# Designing a minibinder against a KaiC-like domain

The target is a KaiC-like domain-containing protein from Methanomicrobiales, and the sequence used here may cover only one of its domains.

Target sequence: MGIADSEGSSIYLYISDPSRMKQMNLNIVNDLVRKNTSCIIVTTNIPSSILANLYRKEGIVMEKIHFIDAITKYSLGSAPADQENTTFTSNPGNLTELGIAITEALKKRKEEDTALIFDSISTLLIYLSSPNISKFIHFLSNKIRLLDLKGVYLSAAKGLDPLLLTQISSIVDEVVETPKE

The binder is a helical miniprotein of 64 residues.

Starting design: SEEQEELEKKLSPEEKEALKKFREIAKKAKNADEAFLNFLEEVIDSHLSTIFDEVMFMELKKLQ

Predicted starting complex, target first:
């Protein structure tokens, strides 16, 4: 994979079959944390409590993980008050709140080796238009580059708007596709 | 606020101009998301400093 080792590349788009998305998230985060890279996990897809359990089972050093969870409050009506290392936002369609939370998390960690993992572009399409997603991803990408950090955007292959895929592909430094099916 | 005013003094001339554009867009916007997204469309090819981001987000929080 080599995200931590890439020369001249700082932002990646990873595309997989929908059934492999959870494993792709886990593999990427495991690789980064094993190389001592801190991860900010932005989830609009899987509640952070579920991702945290997956990471713990894999033996990932959880001190390297911070969640920005935009789906739990929306899906469940509330968020646990005592979940460590987690910022909850109100819903996946509130890009202003999400942008604020992400920017604050990135600034706190700009002096360490840090990656932002966004899970996922494809689930944002449920709540937002492709043009708005594209503008937001462009904003995030510029912020990550200015802070000299790493970024990984995850997406399922199916249901992805072809124009959005083209626009994000032109924004990121590298696109990594896994075999379909 | 005093914190916001102090941050604004640190902005470059380009960043001050961008903030002026943001405020004009925010006046026309129906809500914070519209202001944010319209501003991003206006400045999509520019770089923003960390200080400029803080002032912009302070303004956006007021609209929410």
């Amino acid at each position: 994979m080599g995200i931590a080792d890439s020369e001249g590349s700082s932002i990646y788009l990873y595309i997989s079959d929908p059934s492999r998305m959870k494993q792709m998230n886990l593999n990427i985060v495991n690789d980064l944390v094993r190389k001592n890279t801190s991860c900010i996990i932005v989830t609009t897809n899987i509640p952070s409590s579920i991702l945290a359990n997956l990471y713990r089972k894999e033996g990932i050093v959880m001190e390297k993980i911070h969640f920005i969870d935009a789906i739990t409050k929306y899906s469940l009506g509330s968020a646990p008050a005592d979940q460590e290392n987690t910022t909850f936002t109100s819903n996946p369609g509130n890009l202003t709140e999400l942008g604020i939370a992400i920017t604050e998390a990135l600034k706190k960690r700009k002096e360490e080796d840090t990656a932002l993992i966004f899970d996922s572009i494809s689930t944002l399409l449920i709540y937002l238009s492709s043009p708005n997603i594209s503008k937001f991803i462009h904003f995030l990408s510029n912020k990550i580059r200015l802070l000299d950090l790493k970024g990984v955007y995850l997406s399922a292959a199916k249901g992805l708007d072809p124009l959005l895929l083209t626009q994000i592909s032109s924004i990121v430094d590298e696109v990594v596709e896994t075999p379909k099916e | 606020s005093e914190e916001q005013e102090e941050l604004e003094k640190k902005l470059s001339p380009e960043e001050k101009e961008a903030l002026k554009k943001f405020r004009e867009i925010a006046k026309k916007a129906k809500n914070a998301d519209e202001a944010f997204l319209n501003f991003l469309e206006e400045v999509i090819d520019s770089h923003l400093s960390t200080i400029f981001d803080e002032v912009m987000f302070m303004e956006l929080k007021k609209l929410q």

The site on the target is mostly helical and has two sides, one running from about G93 to K107 and the other from N132 to L147. It combines nonpolar residues, including L95, I100, F136 and F139, with the lysines K107, K135 and K143. The binder meets it with its third and fourth helices and the loop between them.

Nothing here is measured in a laboratory: the structures are predicted, and each effect is judged from a model's rating of the interface. Every step mutates the best design so far, called the reference, and is compared with it.

## The connecting loop and the fourth helix

Step 1 makes the mutation H47I in the binder's connecting loop. The predicted effect is strongly positive. H47 has no consistent contact with the target, and I47 only grazes target L146, but the surroundings shift. The backbone of binder L48 gains a hydrogen bond to target K143, while binder T50 and D53 settle against target L147 and F139, respectively. Binder A32 loses its backbone hydrogen bond to target T96. A compact nonpolar side chain may help seat the loop, so that the benefit comes mainly through its neighbours. This variant becomes the reference.

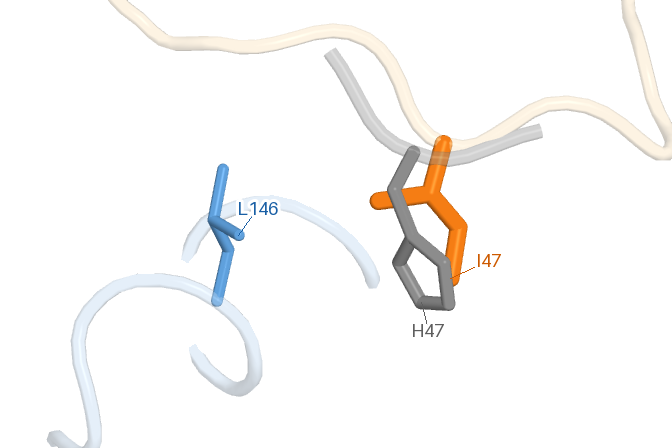
H47I beside target L146, with the old side chain in gray, the new one in orange and target residues in blue. Dashes in these pictures mark polar contacts in a single prediction; a bond that most other predictions lack is treated as absent in the text.

Step 2 introduces F57L in the fourth helix, and the variant is far less likely to bind, by the model. Binder F57 lies against target G99, I100, T103 and F139, bridging the two sides of the site. With leucine, the model cannot place the binder reliably. Glycine leaves room on a helix surface that a flat ring can cover, and leucine probably lacks the reach and shape to do so. F57 stays.

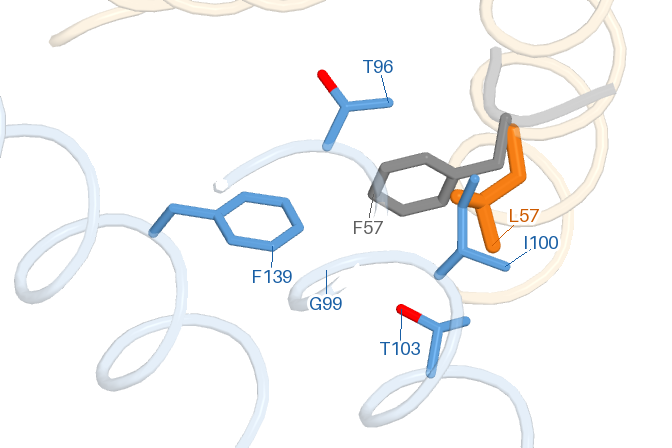
F57L laid onto the earlier design's pose, with target T96, G99, I100, T103 and F139.

In step 3, K61M, near the binder's C-terminus, has a large negative predicted effect. K61 rests its hydrocarbon stem on target I100 and forms a salt bridge with target E104. Methionine has a similar length but no charge, and it holds no lasting contact. The charged tip may help keep the stem in place. The mutation is dropped.

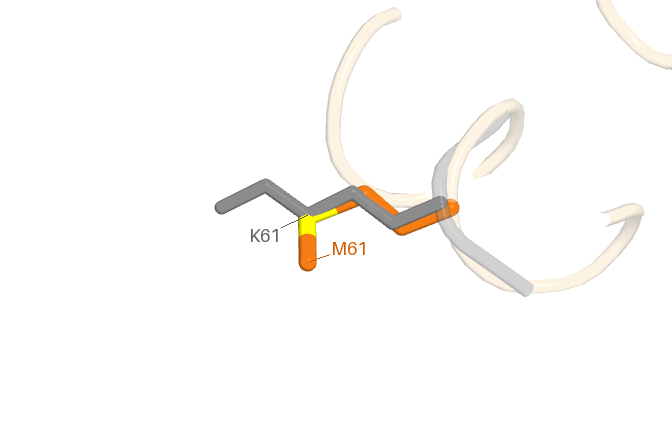
K61M with the old binder laid onto the new pose, where no target residue is near enough to be drawn.

Step 4 combines D53L and F57I. By the model, binding becomes much less likely, and no reliable pose emerges. In the reference, binder D53 lies against target F139 and K143 and forms a salt bridge with the lysine. The variant removes this charge along with the ring at position 57. Either loss could be responsible, and neither mutation is kept.

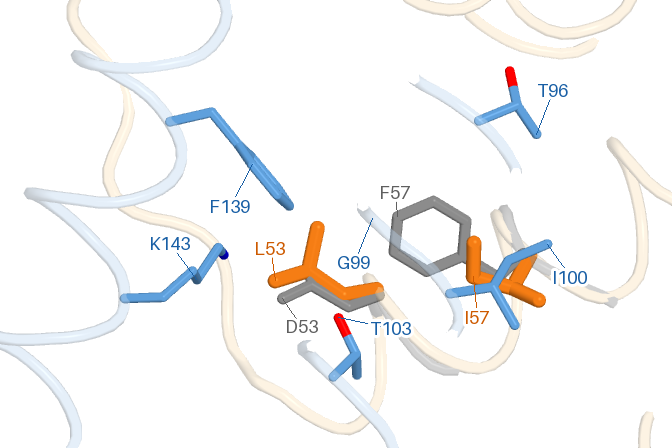
D53L and F57I laid onto the earlier design's pose, with target T96, G99, I100, T103, F139 and K143.

Step 5 tests K61Q, for which the predicted effect is strongly negative. Glutamine can form hydrogen bonds, yet it keeps no stable contact with target I100 or E104. Since a nonpolar and a neutral polar replacement fare alike, the position seems to favor lysine's combination of length and charge. K61 is retained.

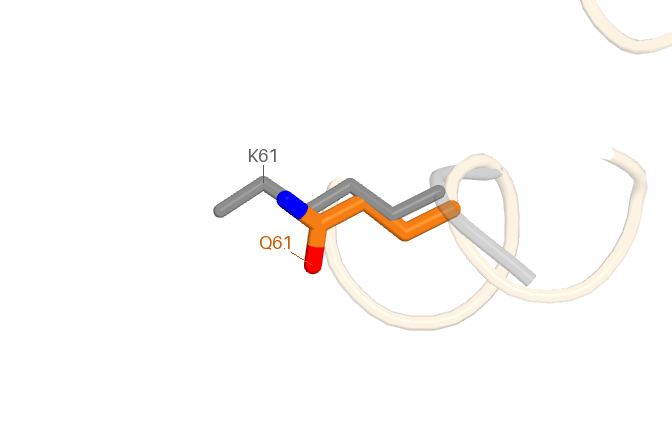
K61Q with the old binder laid onto the new pose, and no target residue close enough to show.

Step 6 makes L60Q, leaving the design far less likely to bind, by the model. Binder L60 sits against target T96, whereas the glutamine variant has no dependable pose. Threonine offers a methyl group as well as a hydroxyl, and a nonpolar partner probably suits the surface it presents here. The reference is unchanged.

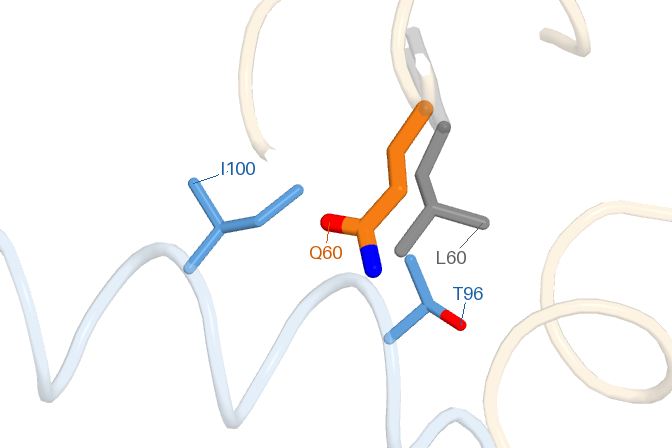
L60Q with target T96 and I100.

## The loop and the third helix

Step 7 returns to the loop with I47W. The predicted effect is large and negative. Tryptophan makes fuller contact with target L146 than isoleucine does, so the direct contacts do not explain the result. Both histidine and tryptophan fare worse than isoleucine here, which suggests that the loop accommodates a branched aliphatic group better than a ring. I47 stays.

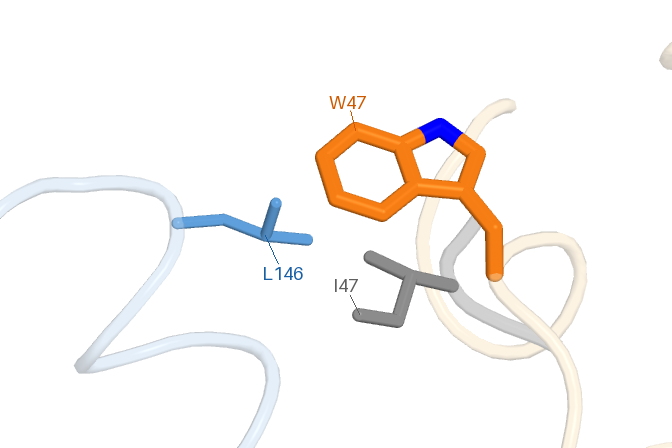
I47W beside target L146.

Step 8 pairs D33A in the third helix with S49A in the loop. The model finds this variant much less likely to bind and gives it no trustworthy placement. Binder D33 hydrogen-bonds to target T96, including its backbone, while binder S49 only brushes target K143 and L146. Alanine's side chain cannot form hydrogen bonds, making D33A the more plausible cause, although a role for S49 in shaping the loop cannot be excluded. Both mutations are discarded.

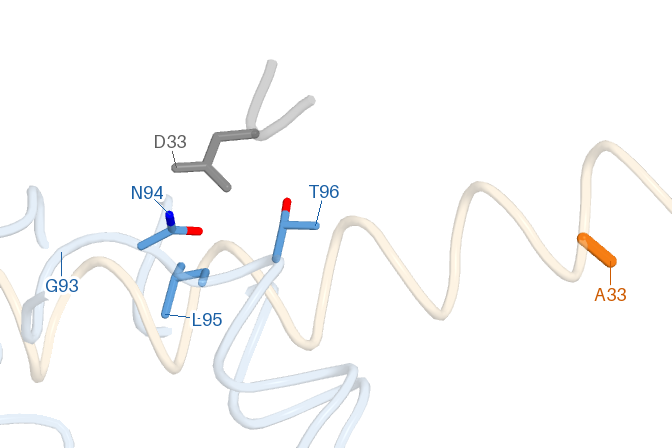
D33A laid onto the earlier design's pose, with target G93, N94, L95 and T96.

In step 9, the loop mutation I44V has an essentially neutral predicted effect. Both side chains rest on target H138. Valine keeps isoleucine's branching, and the carbon it lacks apparently contributes little. With no gain, the reference keeps I44.

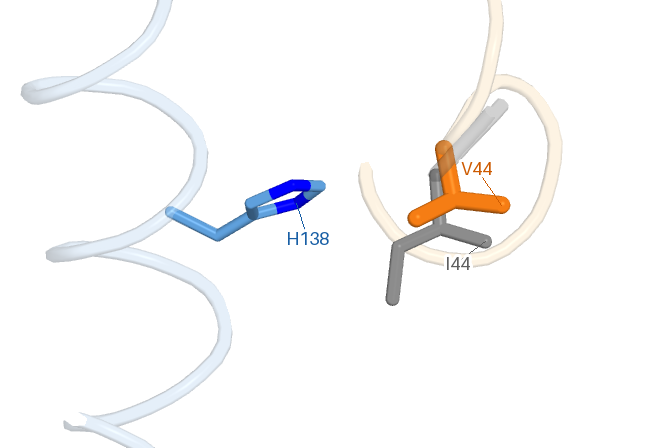
I44V against target H138.

## The face of the fourth helix and the positions around it

Step 10 introduces E54M, and the predicted effect is negative. Binder E54 both lies along target K107 and forms a salt bridge with it. Methionine preserves the packing but not the charge pair, and binder T50 also loses contact with target L147. Nonpolar contact alone appears to be a poor substitute for an acid beside this lysine. The mutation is set aside.

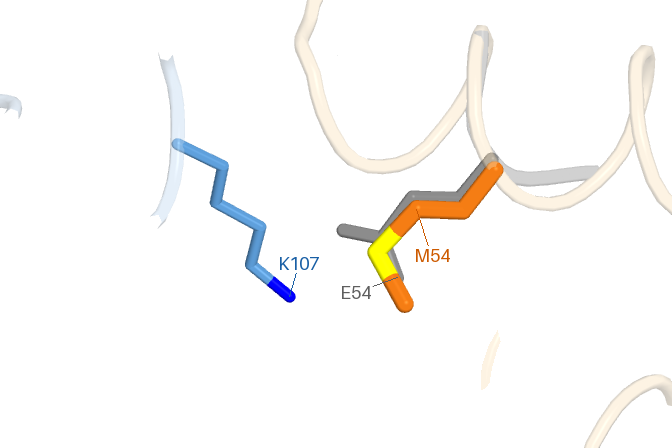
E54M beside target K107.

Step 11 applies L37S in the third helix together with F57V. The variant is far less likely to bind, by the model. Binder L37 packs against target L95 and N132, whereas serine only skims N132 and K135. Valine at position 57 still meets target I100 and T103 but no longer reaches G99 or F139.

Binder L60 picks up target I100, but binder A32 and D33 lose contacts with target T96, and binder D53 leaves target F139. Shrinking both nonpolar residues probably loosens the whole interface, though their shares cannot be separated. Neither is carried forward.

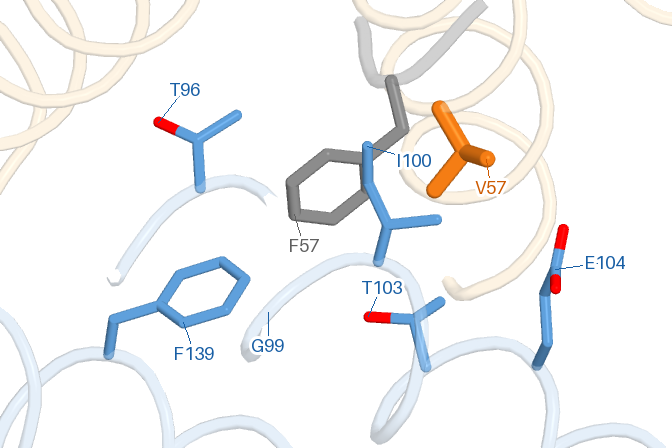
F57V with target T96, G99, I100, T103, E104 and F139.

Step 12, T50F, leaves the design about as likely to bind as the reference, by the model. Binder T50 touches target L147, while the ring spreads across T103, L106, K107, K143, L146 and L147. Meanwhile, binder E54 stops packing against target K107, and binder K61 loses its salt bridge to target E104. These losses may offset the broader contact. T50 remains.

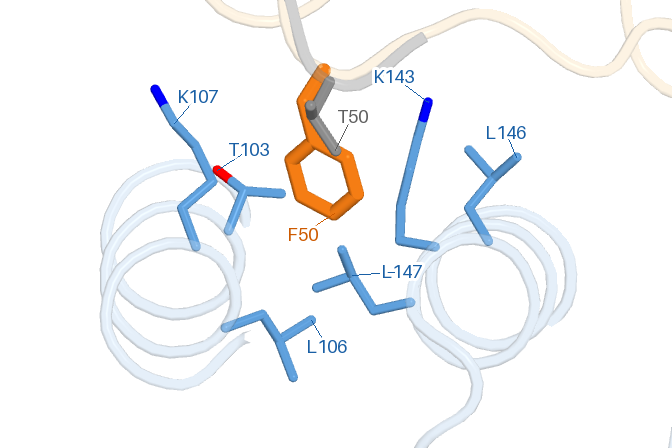
T50F among target T103, L106, K107, K143, L146 and L147.

Step 13 makes E54D, with a positive predicted effect. Aspartate keeps the salt bridge to target K107 but no longer packs against it, and binder T50 takes up that contact. The shorter acid may hold the charge pair with less flexibility while leaving room for its neighbour. This variant becomes the reference.

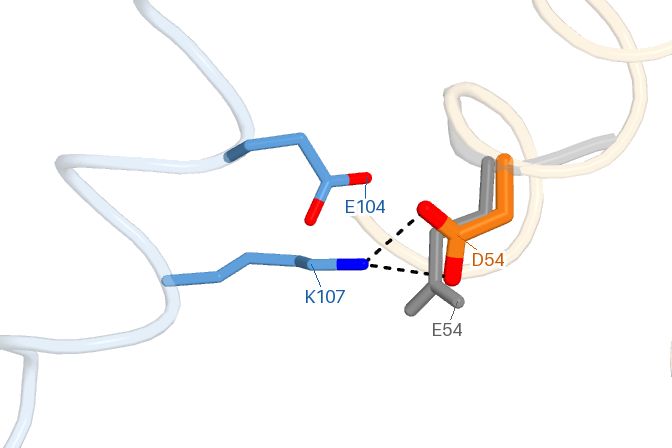
E54D with target E104 and K107.

Step 14 combines F22L in the second helix with V43T in the third. By the model, the resulting design is more likely to bind. Neither position has a persistent target contact, before or after. Elsewhere, binder D33 gains a hydrogen bond to the backbone of target L95, and binder M56 comes to rest on target F139. A small adjustment in how the binder's helices fit together could explain this, but neither mutation can be credited alone. Both enter the reference.

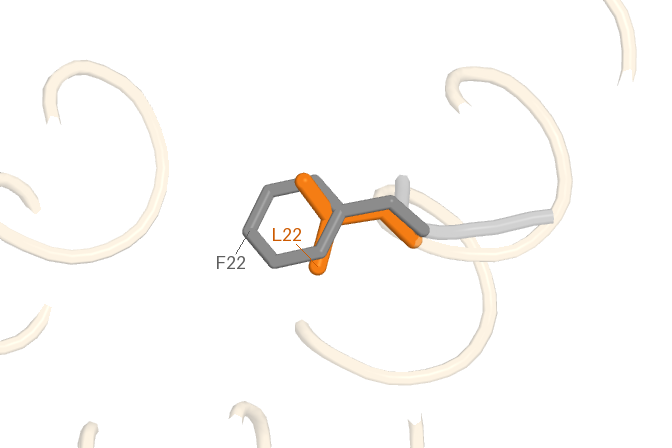
F22L, with no target residue near enough to be drawn.

In step 15, D54Y has a strongly negative predicted effect. Tyrosine lacks the charge that pairs binder D54 with target K107, and the model no longer settles on a pose. As with methionine, the missing acid is a likely cause, and the ring may also crowd the interface. D54 stays.

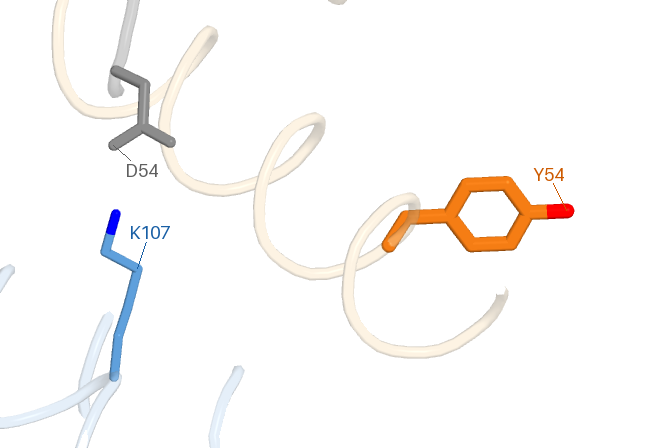
D54Y laid onto the earlier design's pose, beside target K107.

## The complete interface

The best design is the one from step 14, carrying F22L, V43T, H47I and E54D. By the model, it is far more likely to bind than the starting design, and its interface is predicted with confidence.

Final design: SEEQEELEKKLSPEEKEALKKLREIAKKAKNADEAFLNFLEETIDSILSTIFDDVMFMELKKLQ

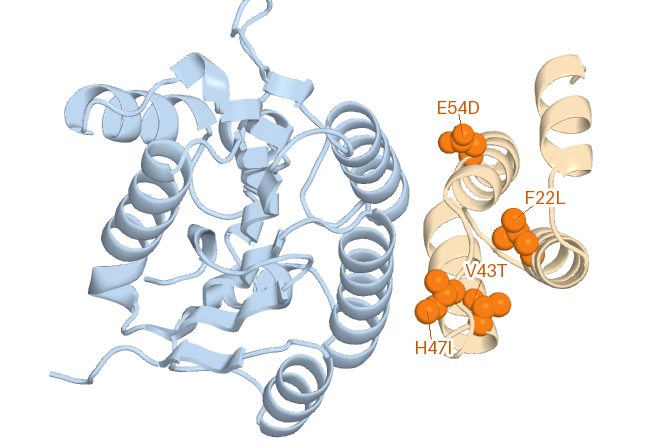
The final complex, with the target in pale blue, the binder in pale orange and the side chains that differ from the start as orange spheres.

The predictions favor a nonpolar center that spans both sides of the site. Binder F57 supplies an aromatic ring over target G99, I100, T103 and F139, and L60 covers target T96. Binder F36, L37, L40 and M56 add packing around target L95 and F139, although none is tested alone.

Around this center, the predictions favor an acid at binder position 54, preferably aspartate, facing target K107. They also favor lysine at 61 beside target I100, even though its salt bridge is absent from the final model. Binder D33 hydrogen-bonds to target L95 and T96, while binder E41 and D53 pair with target K135 and K143; these roles rest on modelled contacts and, for D33 and D53, on double mutations. In the loop, isoleucine is preferred at 47, whereas 44 tolerates valine. Position 50 accepts phenylalanine without benefit, and the L22 and T43 pair helps indirectly.

The changes to avoid, according to the predictions, are smaller aliphatic residues at 57, glutamine at 60, uncharged replacements at 54 or 61, and a ring at 47.